# Shaping a minibinder for ATP synthase subunit delta

Our target is ATP synthase subunit delta from Planctomycetota. The site is largely helical, with nonpolar side chains bordered by charged residues and loops.

Target sequence: MRVWLSRCDESLRHVFSVGTSMTQQQQPAVRIPSVMEDPSVDSIARVYADALLDAVGKEQQSELISELESFVQDVLPRNAEFQRLLNSAAVSRDDKLSLIERVLGDRGSAVLVNFLKVLARHGRLDILGPICRQVGLQSELRAGRRRVQVVSAIPATPALHKLVQESLSKSLDFTPIVEWSVDESLVGGLRIRVGDTVYDGSLRSRLRQMQQRVEQRSTHEIQSGRDRFSHPEGD

Starting 78-residue minibinder: SEEMKRRVERIFEDYRDILAALGGADKEQKELLNELFENLMSDEELQEEFLRAINDGTFSEWFKEQIRKIAEKRAKKS

Predicted starting complex, target first:
Amino acid sequence: MRVWLSRCDESLRHVFSVGTSMTQQQQPAVRIPSVMEDPSVDSIARVYADALLDAVGKEQQSELISELESFVQDVLPRNAEFQRLLNSAAVSRDDKLSLIERVLGDRGSAVLVNFLKVLARHGRLDILGPICRQVGLQSELRAGRRRVQVVSAIPATPALHKLVQESLSKSLDFTPIVEWSVDESLVGGLRIRVGDTVYDGSLRSRLRQMQQRVEQRSTHEIQSGRDRFSHPEGD
Amino acid sequence: SEEMKRRVERIFEDYRDILAALGGADKEQKELLNELFENLMSDEELQEEFLRAINDGTFSEWFKEQIRKIAEKRAKKS
Repeated sequence: MRVWLSRCDESLRHVFSVGTSMTQQQQPAVRIPSVMEDPSVDSIARVYADALLDAVGKEQQSELISELESFVQDVLPRNAEFQRLLNSAAVSRDDKLSLIERVLGDRGSAVLVNFLKVLARHGRLDILGPICRQVGLQSELRAGRRRVQVVSAIPATPALHKLVQESLSKSLDFTPIVEWSVDESLVGGLRIRVGDTVYDGSLRSRLRQMQQRVEQRSTHEIQSGRDRFSHPEGD
Repeated sequence: SEEMKRRVERIFEDYRDILAALGGADKEQKELLNELFENLMSDEELQEEFLRAINDGTFSEWFKEQIRKIAEKRAKKS
């Protein structure tokens, strides 16, 4: 209860130990110098997501994440007027606070309601979508899990899905959450992406081995290891 | 620059208020946060580190280290 700075510390130490070992940066494009390196919406959203995750106990995080995802993905789209009022500059911040309490007071957790109220007071409801995405991503990273995108020309058989899952698990320092999609424009192949870049050389070697096995079953569409996934030093 | 300083100020205040509203802060923690805020507003290099840490995804580790440094300094003086 008393020391949220200590809670922040413990949560982030775990994430940084895993993420830093992977050493990744995600930008293939040359960064154009702008007026003072303004943080991106995603970077700011991550700061707020980490604050939320650090503020709640570990046992409550999965329920909180589920609530937040349901709110952003189900409640808001099904209640267009509610969403419009929350995003309207014509609605005072006090009125937004009252609206949040009225809609969610009996249905939402105190943590979710209070978090939304803080965002309303600070005019940050406009980035609620990015914040929700970062809450999910950072929660997975803290648990040692990370999403891996696999695209194939035809739907994966259960055997292929299992093979890819196992190969990635052996190649990576983390537990992959495989997201499979189909892109019929691929010419008989698999494309595998872990963020924008390849992790360290050990990771790169493991991904290449898997890519070689996939190529025995496909033609030409394999993501290469040239991505600058874990190093911000692409510049 | 004043634009960078204002951006740092806004983000820090938002972060502080999220932590306070959800996690609570006792008097000592509020004093540490205030000292970090004062350091940020007076030190352009620290402002650049703040924004860099956000962009690099290392903000929470950077924040903890700053707070630890301030707390150690205060304990040494008392």

Nothing here is measured in a lab: every structure and outcome is a computed prediction. Each candidate makes substitutions in the parent sequence, the best binder so far, and replaces it only by ranking higher.

## The middle of helix 1, with helix 2

Q: Binder I18 rests against target Y48, A51, F115 and V118, while Q29, on binder helix 2, meets target V3 and L5. Does I18H+Q29F undermine what the parent sequence does well?

A: Yes, severely, in the prediction. The binder can no longer be placed with confidence. Polar histidine probably suits this hydrophobic patch poorly, although neither substitution is tested alone.

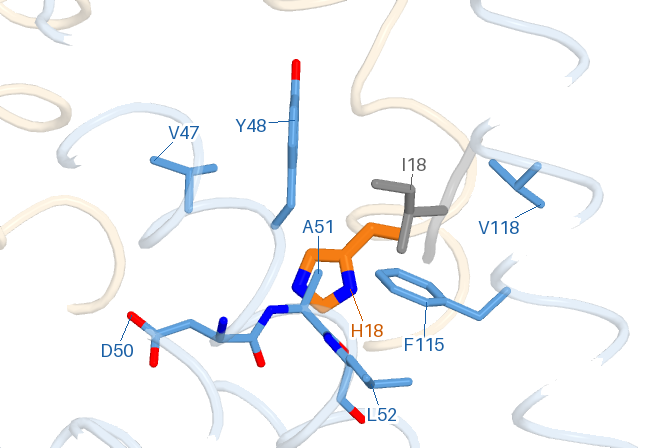
I18H overlaid on the earlier pose near target Y48, A51, F115 and V118, with the old side chain gray, the new orange and target residues blue. In every panel, a dashed line is a polar contact in that particular model; the text counts only contacts that most of the models share.

Q: Binder D17 lies against target H122 and hydrogen-bonds to it. Should we consider D17V a downgrade?

A: Yes, a predicted downgrade. Valine touches target V118 and H122, but its side chain cannot hydrogen-bond, which may explain the cost. The pose also shifts, and binder D14 loses its packing against H122.

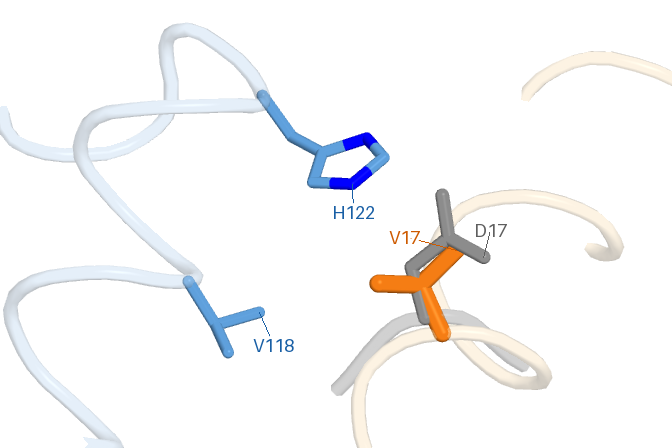
D17V beside target V118 and H122, with the old binder overlaid on the new pose.

## Charged positions on helices 3 and 1

Q: D56, on binder helix 3, has no lasting contact with the target. Can you tell whether D56K damages the interface?

A: No, binding is predicted to benefit, and K56 enters the parent sequence. The charge reverses and the pose shifts, yet lysine finds no steady partner either, so the contacts leave this gain unexplained.

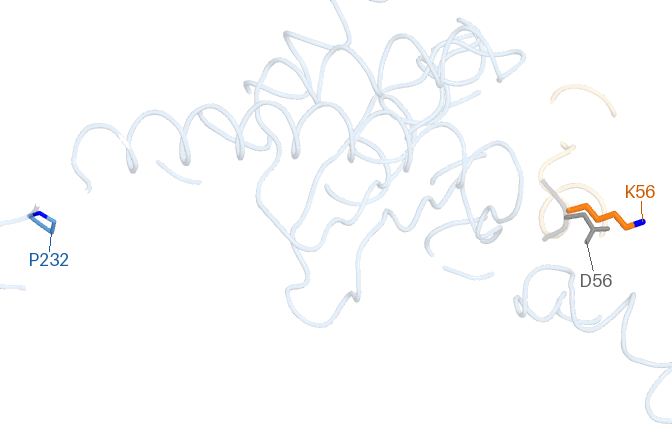
D56K shown with target P232.

Q: Binder R10 hydrogen-bonds to the target's H122 backbone and leans on R124, close to the positive charges of target R93 and R124. Does R10E undermine this arrangement?

A: No, it keeps pace in the prediction. Glutamate forms a salt bridge with target R124, and binder L51 reaches target P39. Better charge pairing may offset the lost hydrogen bond.

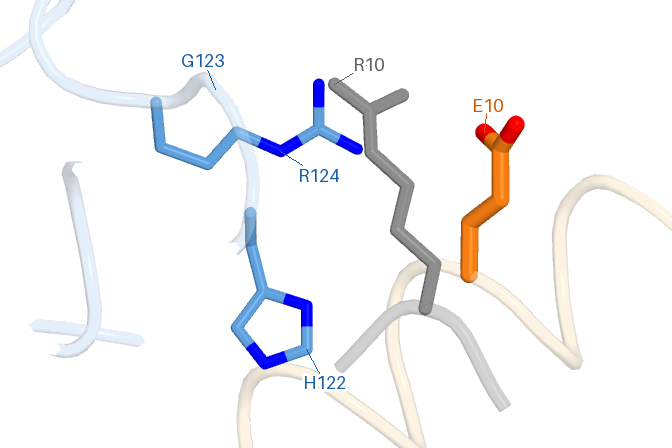
R10E beside target H122, G123 and R124.

Q: Binder D14 packs against and hydrogen-bonds to target Y48 and H122, and forms a salt bridge with R124. Should D14H count as a downgrade?

A: No, it is computed to be essentially a lateral move. Histidine keeps the packing and hydrogen bonds, suggesting that the salt bridge is dispensable. Binder I11 gains target I44, while binder R10 lets go of target H122 and R124.

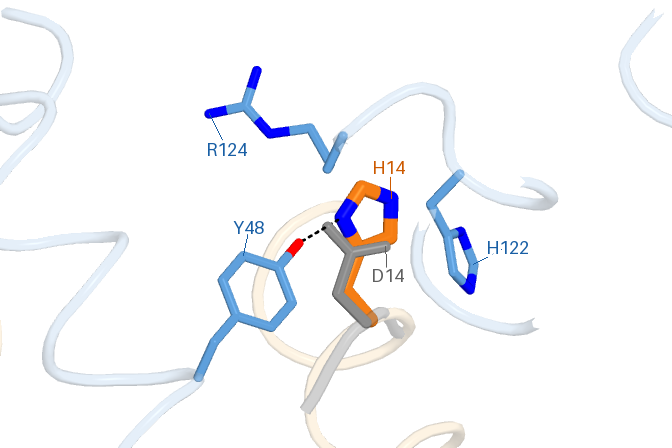
D14H among target Y48, H122 and R124.

## The far ends of helices 1 and 3

Q: Binder L19 sits on target A51. Would you say L19V damages the interface?

A: No, binding is expected to hold. Valine still reaches A51, so a smaller nonpolar side chain seems sufficient.

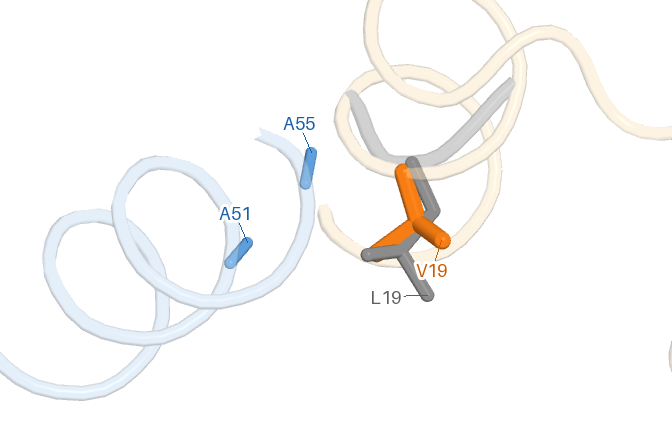
L19V near target A51 and A55.

Q: Binder D17 hydrogen-bonds to target H122, while binder N55 grazes target P39 and S43. Does D17R+N55E undermine the parent sequence?

A: Yes, the predicted loss is large. E55 meets target P39 and bonds to the S40 backbone, and binder Y15 gains a hydrogen bond to target D54. R17, however, touches H122 without the hydrogen bond and brings positive charge near target R121. Repulsion is a plausible cause, though the two substitutions are not separated.

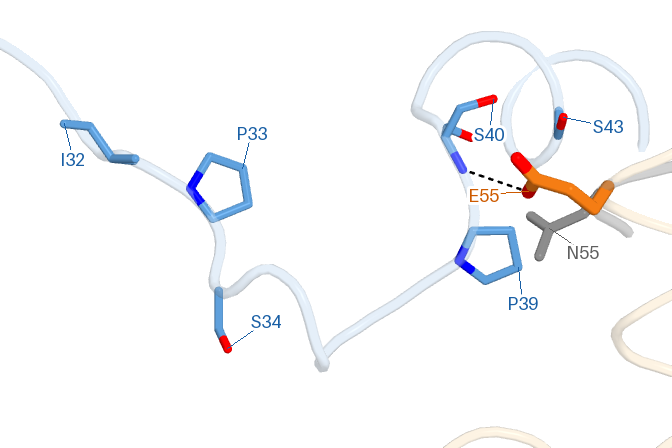
N55E near target P39, S40 and S43.

Q: Binder G23, late in helix 1, only brushes target A55. Is G23W a downgrade?

A: Yes, it is modelled as one. Tryptophan packs against target D54 and A55, but the pose moves. Binder I18 loses target A51, and binder R10 loses its hydrogen bond and packing. The bulky ring may lever the helix out of place.

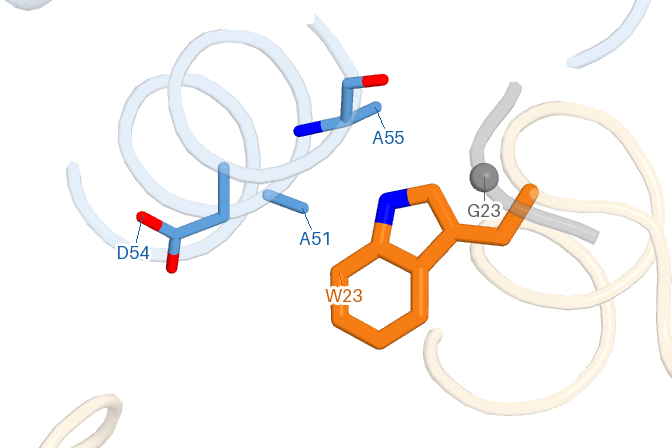
G23W beside target A51, D54 and A55.

## The first half of helix 1 and the target's loops

Q: Binder R7 forms a salt bridge with target D38, and binder R10 engages target H122 and R124. Does R7A+R10Q damage the interface?

A: No, predicted binding holds. A7 skims the target's V30 to I32 stretch, and Q10 settles against V30. Apparently neither arginine is essential here.

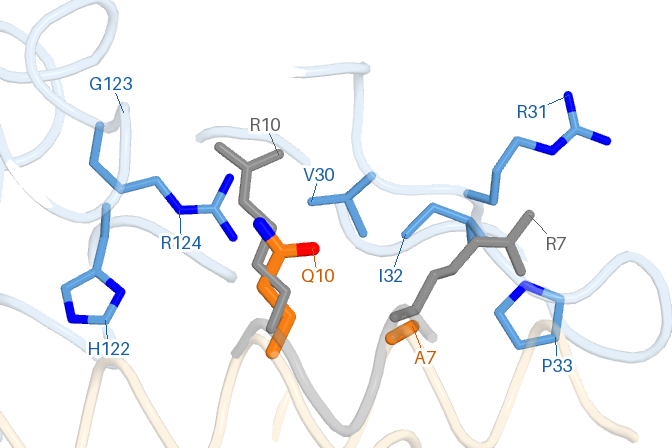
R7A+R10Q with target V30, R31, I32, H122 and R124.

Q: Binder I11 lightly contacts target V47, Y48 and R124, while binder Y15 covers target V47 and A51. Does I11F+Y15L undermine that fit?

A: Yes, the prediction is far worse and offers no reliable pose. Crowding at position 11, loss of the aromatic ring at 15, or both could be responsible.

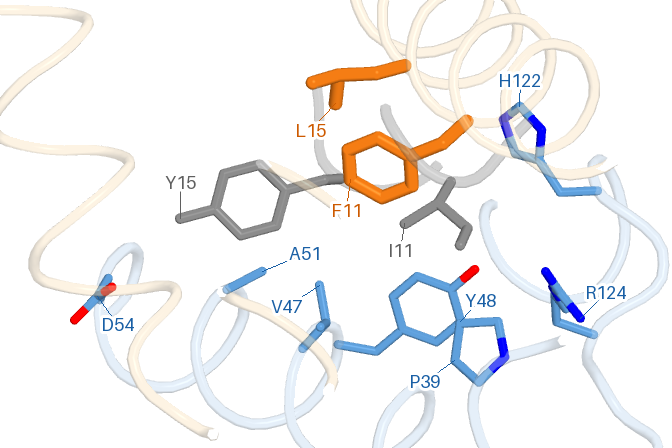
I11F+Y15L overlaid on the earlier pose near target V47, Y48, A51 and R124.

Q: Binder R7 pairs with target D38, and binder N55 just reaches target P39 and S43. Should we call R7A+N55K a downgrade?

A: No, the prediction makes it a sideways step. A7 scarcely reaches D38, while binder K55 and L51 both lie against target P39. Again the salt bridge looks expendable, although the new packing may compensate.

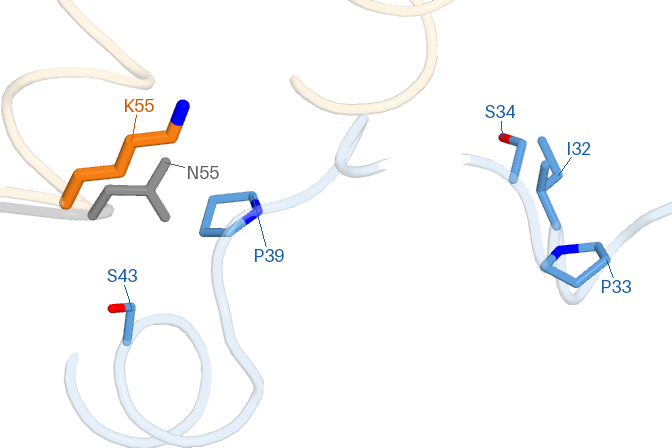
N55K near target P33, P39 and S43.

## Around target V47 and P39

Q: Binder I11 makes only glancing contact with target V47, Y48 and R124. Can you tell whether I11V damages the interface?

A: No, modelled binding stays about level. Valine brushes the same residues and target I44, so the removed methyl group probably contributes little.

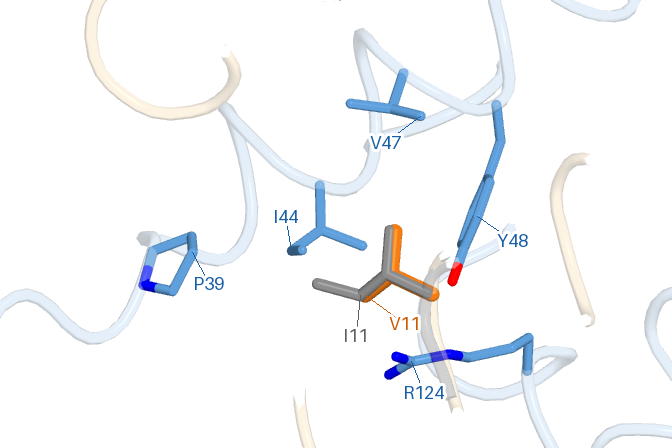
I11V among target I44, V47, Y48 and R124.

Q: I54, on binder helix 3, nestles against target P39, S43 and V47. Does I54V undermine what the parent sequence achieves?

A: No, it is predicted to build on it, and V54 is carried forward. Valine keeps those partners, binder M4 and L51 gain target V35, and binder R7 bonds to the target's M36 backbone. The smaller side chain may let this stretch of the target settle closer.

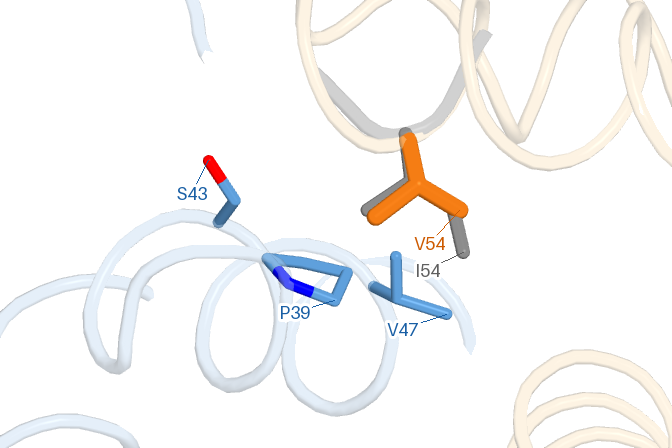
I54V against target P39, S43 and V47.

Q: Binder D17 touches and hydrogen-bonds to target H122, and binder V54 meets target P39, S43 and V47. Would D17M+V54L be a downgrade?

A: Yes, a steep one by computation. L54 keeps its partners, but M17 hardly reaches H122. Binder I11, Y15 and L19 gain contacts, while binder M4, R7 and N55 lose some. The missing hydrogen bond and leucine's different shape may both contribute.

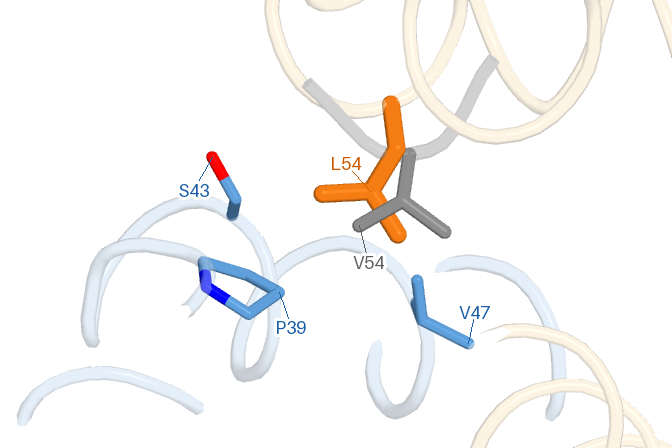
V54L against target P39, S43 and V47.

Q: Binder R52 grazes target V35, near where binder V54 sits on target P39, S43 and V47. Does R52F+V54F damage the interface?

A: Yes, predicted binding suffers greatly. F52 still only grazes V35, while F54 adds target I44. Helix 1 contacts rearrange, with binder R7 and R10 losing their packing on target D38 and R124, respectively. The ring at 54 may be too large, but R52F could share the blame.

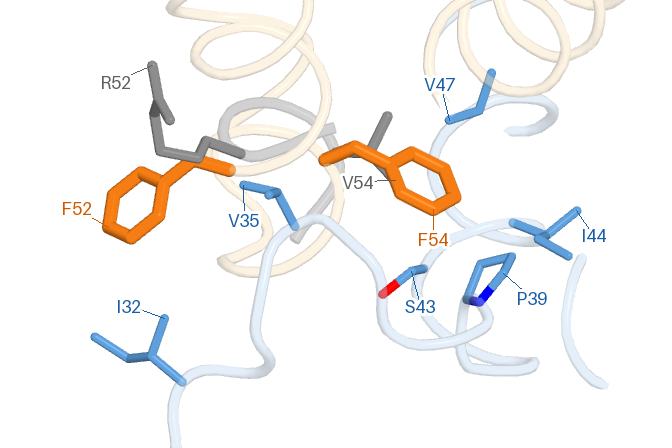
R52F+V54F near target V35, P39, I44 and V47.

## The flanks of the interface

Q: Binder R10 bonds to the target's H122 backbone and lies along R124, while F59, on binder helix 4, covers target V47. Does R10K+F59M undermine the parent sequence?

A: Yes, it is predicted to. K10 remains near positive R124 without the bond or packing, and M59 still meets V47. Binder L19 trades target A51 for D54, binder L22 gains target A55, and binder V54 loses target S43. Since position 10 tolerates other substitutions, losing the ring at 59 is a reasonable but unproven explanation.

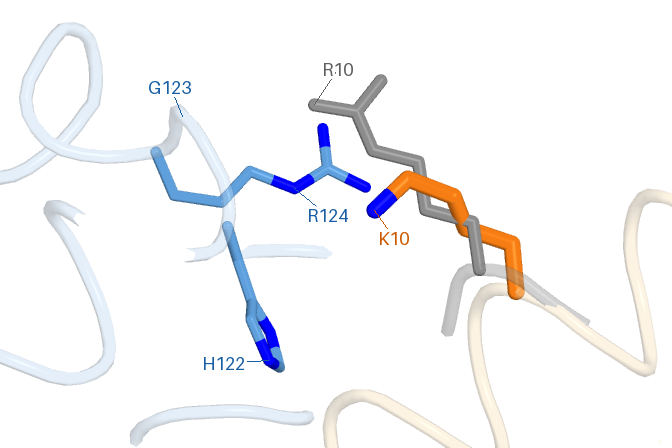
R10K beside target H122, G123 and R124.

Q: Binder R7 bonds to the target's M36 backbone, lies along E37 and D38, and forms a salt bridge with D38. A25, in a binder loop, has no steady partner. Should we consider R7L+A25L a downgrade?

A: No, a predicted upgrade, and both substitutions are kept. In a shifted pose, L7 meets target P39 and L25 meets target F16. Binder L22, L33 and N55 gain target V56, F16 and P39, respectively, while packing on target V35 and V118 is lost. New hydrophobic contact probably helps, though neither leucine can take sole credit.

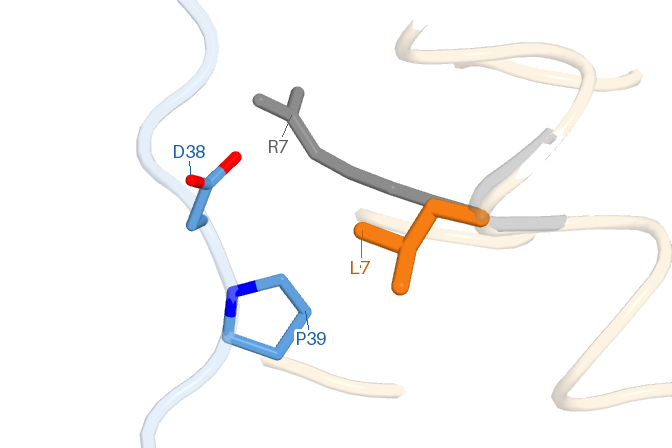
R7L near target D38 and P39, with the old binder overlaid on the new pose.

## The whole interface

The best design carries R7L+A25L+I54V+D56K. It ranks far above the start, with a confidently predicted interface.

Final sequence: SEEMKRLVERIFEDYRDILAALGGLDKEQKELLNELFENLMSDEELQEEFLRAVNKGTFSEWFKEQIRKIAEKRAKKS

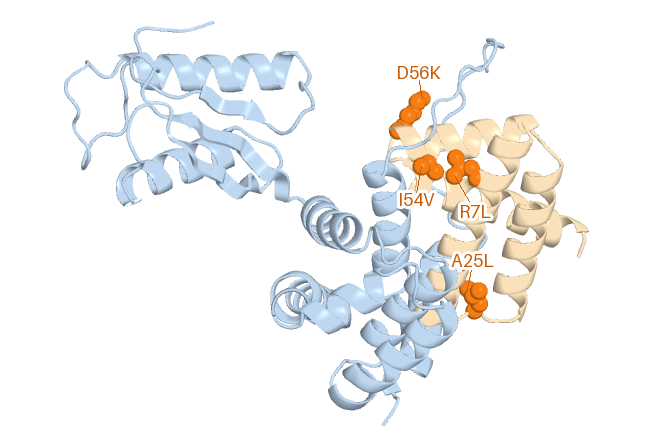
The final complex, with the target pale blue, the binder pale orange and side chains that differ from the start as orange spheres.

The predictions favor a hydrophobic face on binder helix 1, where Y15, I18, L19 and L22 cover the patch around target V47, Y48, A51 and F115. Beside it, they favor hydrogen bonding: aspartate or histidine at binder position 14 for target Y48 and H122, and aspartate at binder position 17 for H122.

Compact valine is preferred at binder position 54, with F59 retained against target V47. Leucines at binder positions 7 and 25 are favored as a pair, reaching target P39 and F16, and lysine is favored at binder position 56 for reasons the contacts do not reveal.

The computed results argue against giving up binder D17's hydrogen bond or placing tryptophan at 23. More tentatively, because the evidence comes from paired substitutions, they also discourage a polar residue at 18, extra bulk at 11 or 54, and removing the aromatic rings at 15 or 59.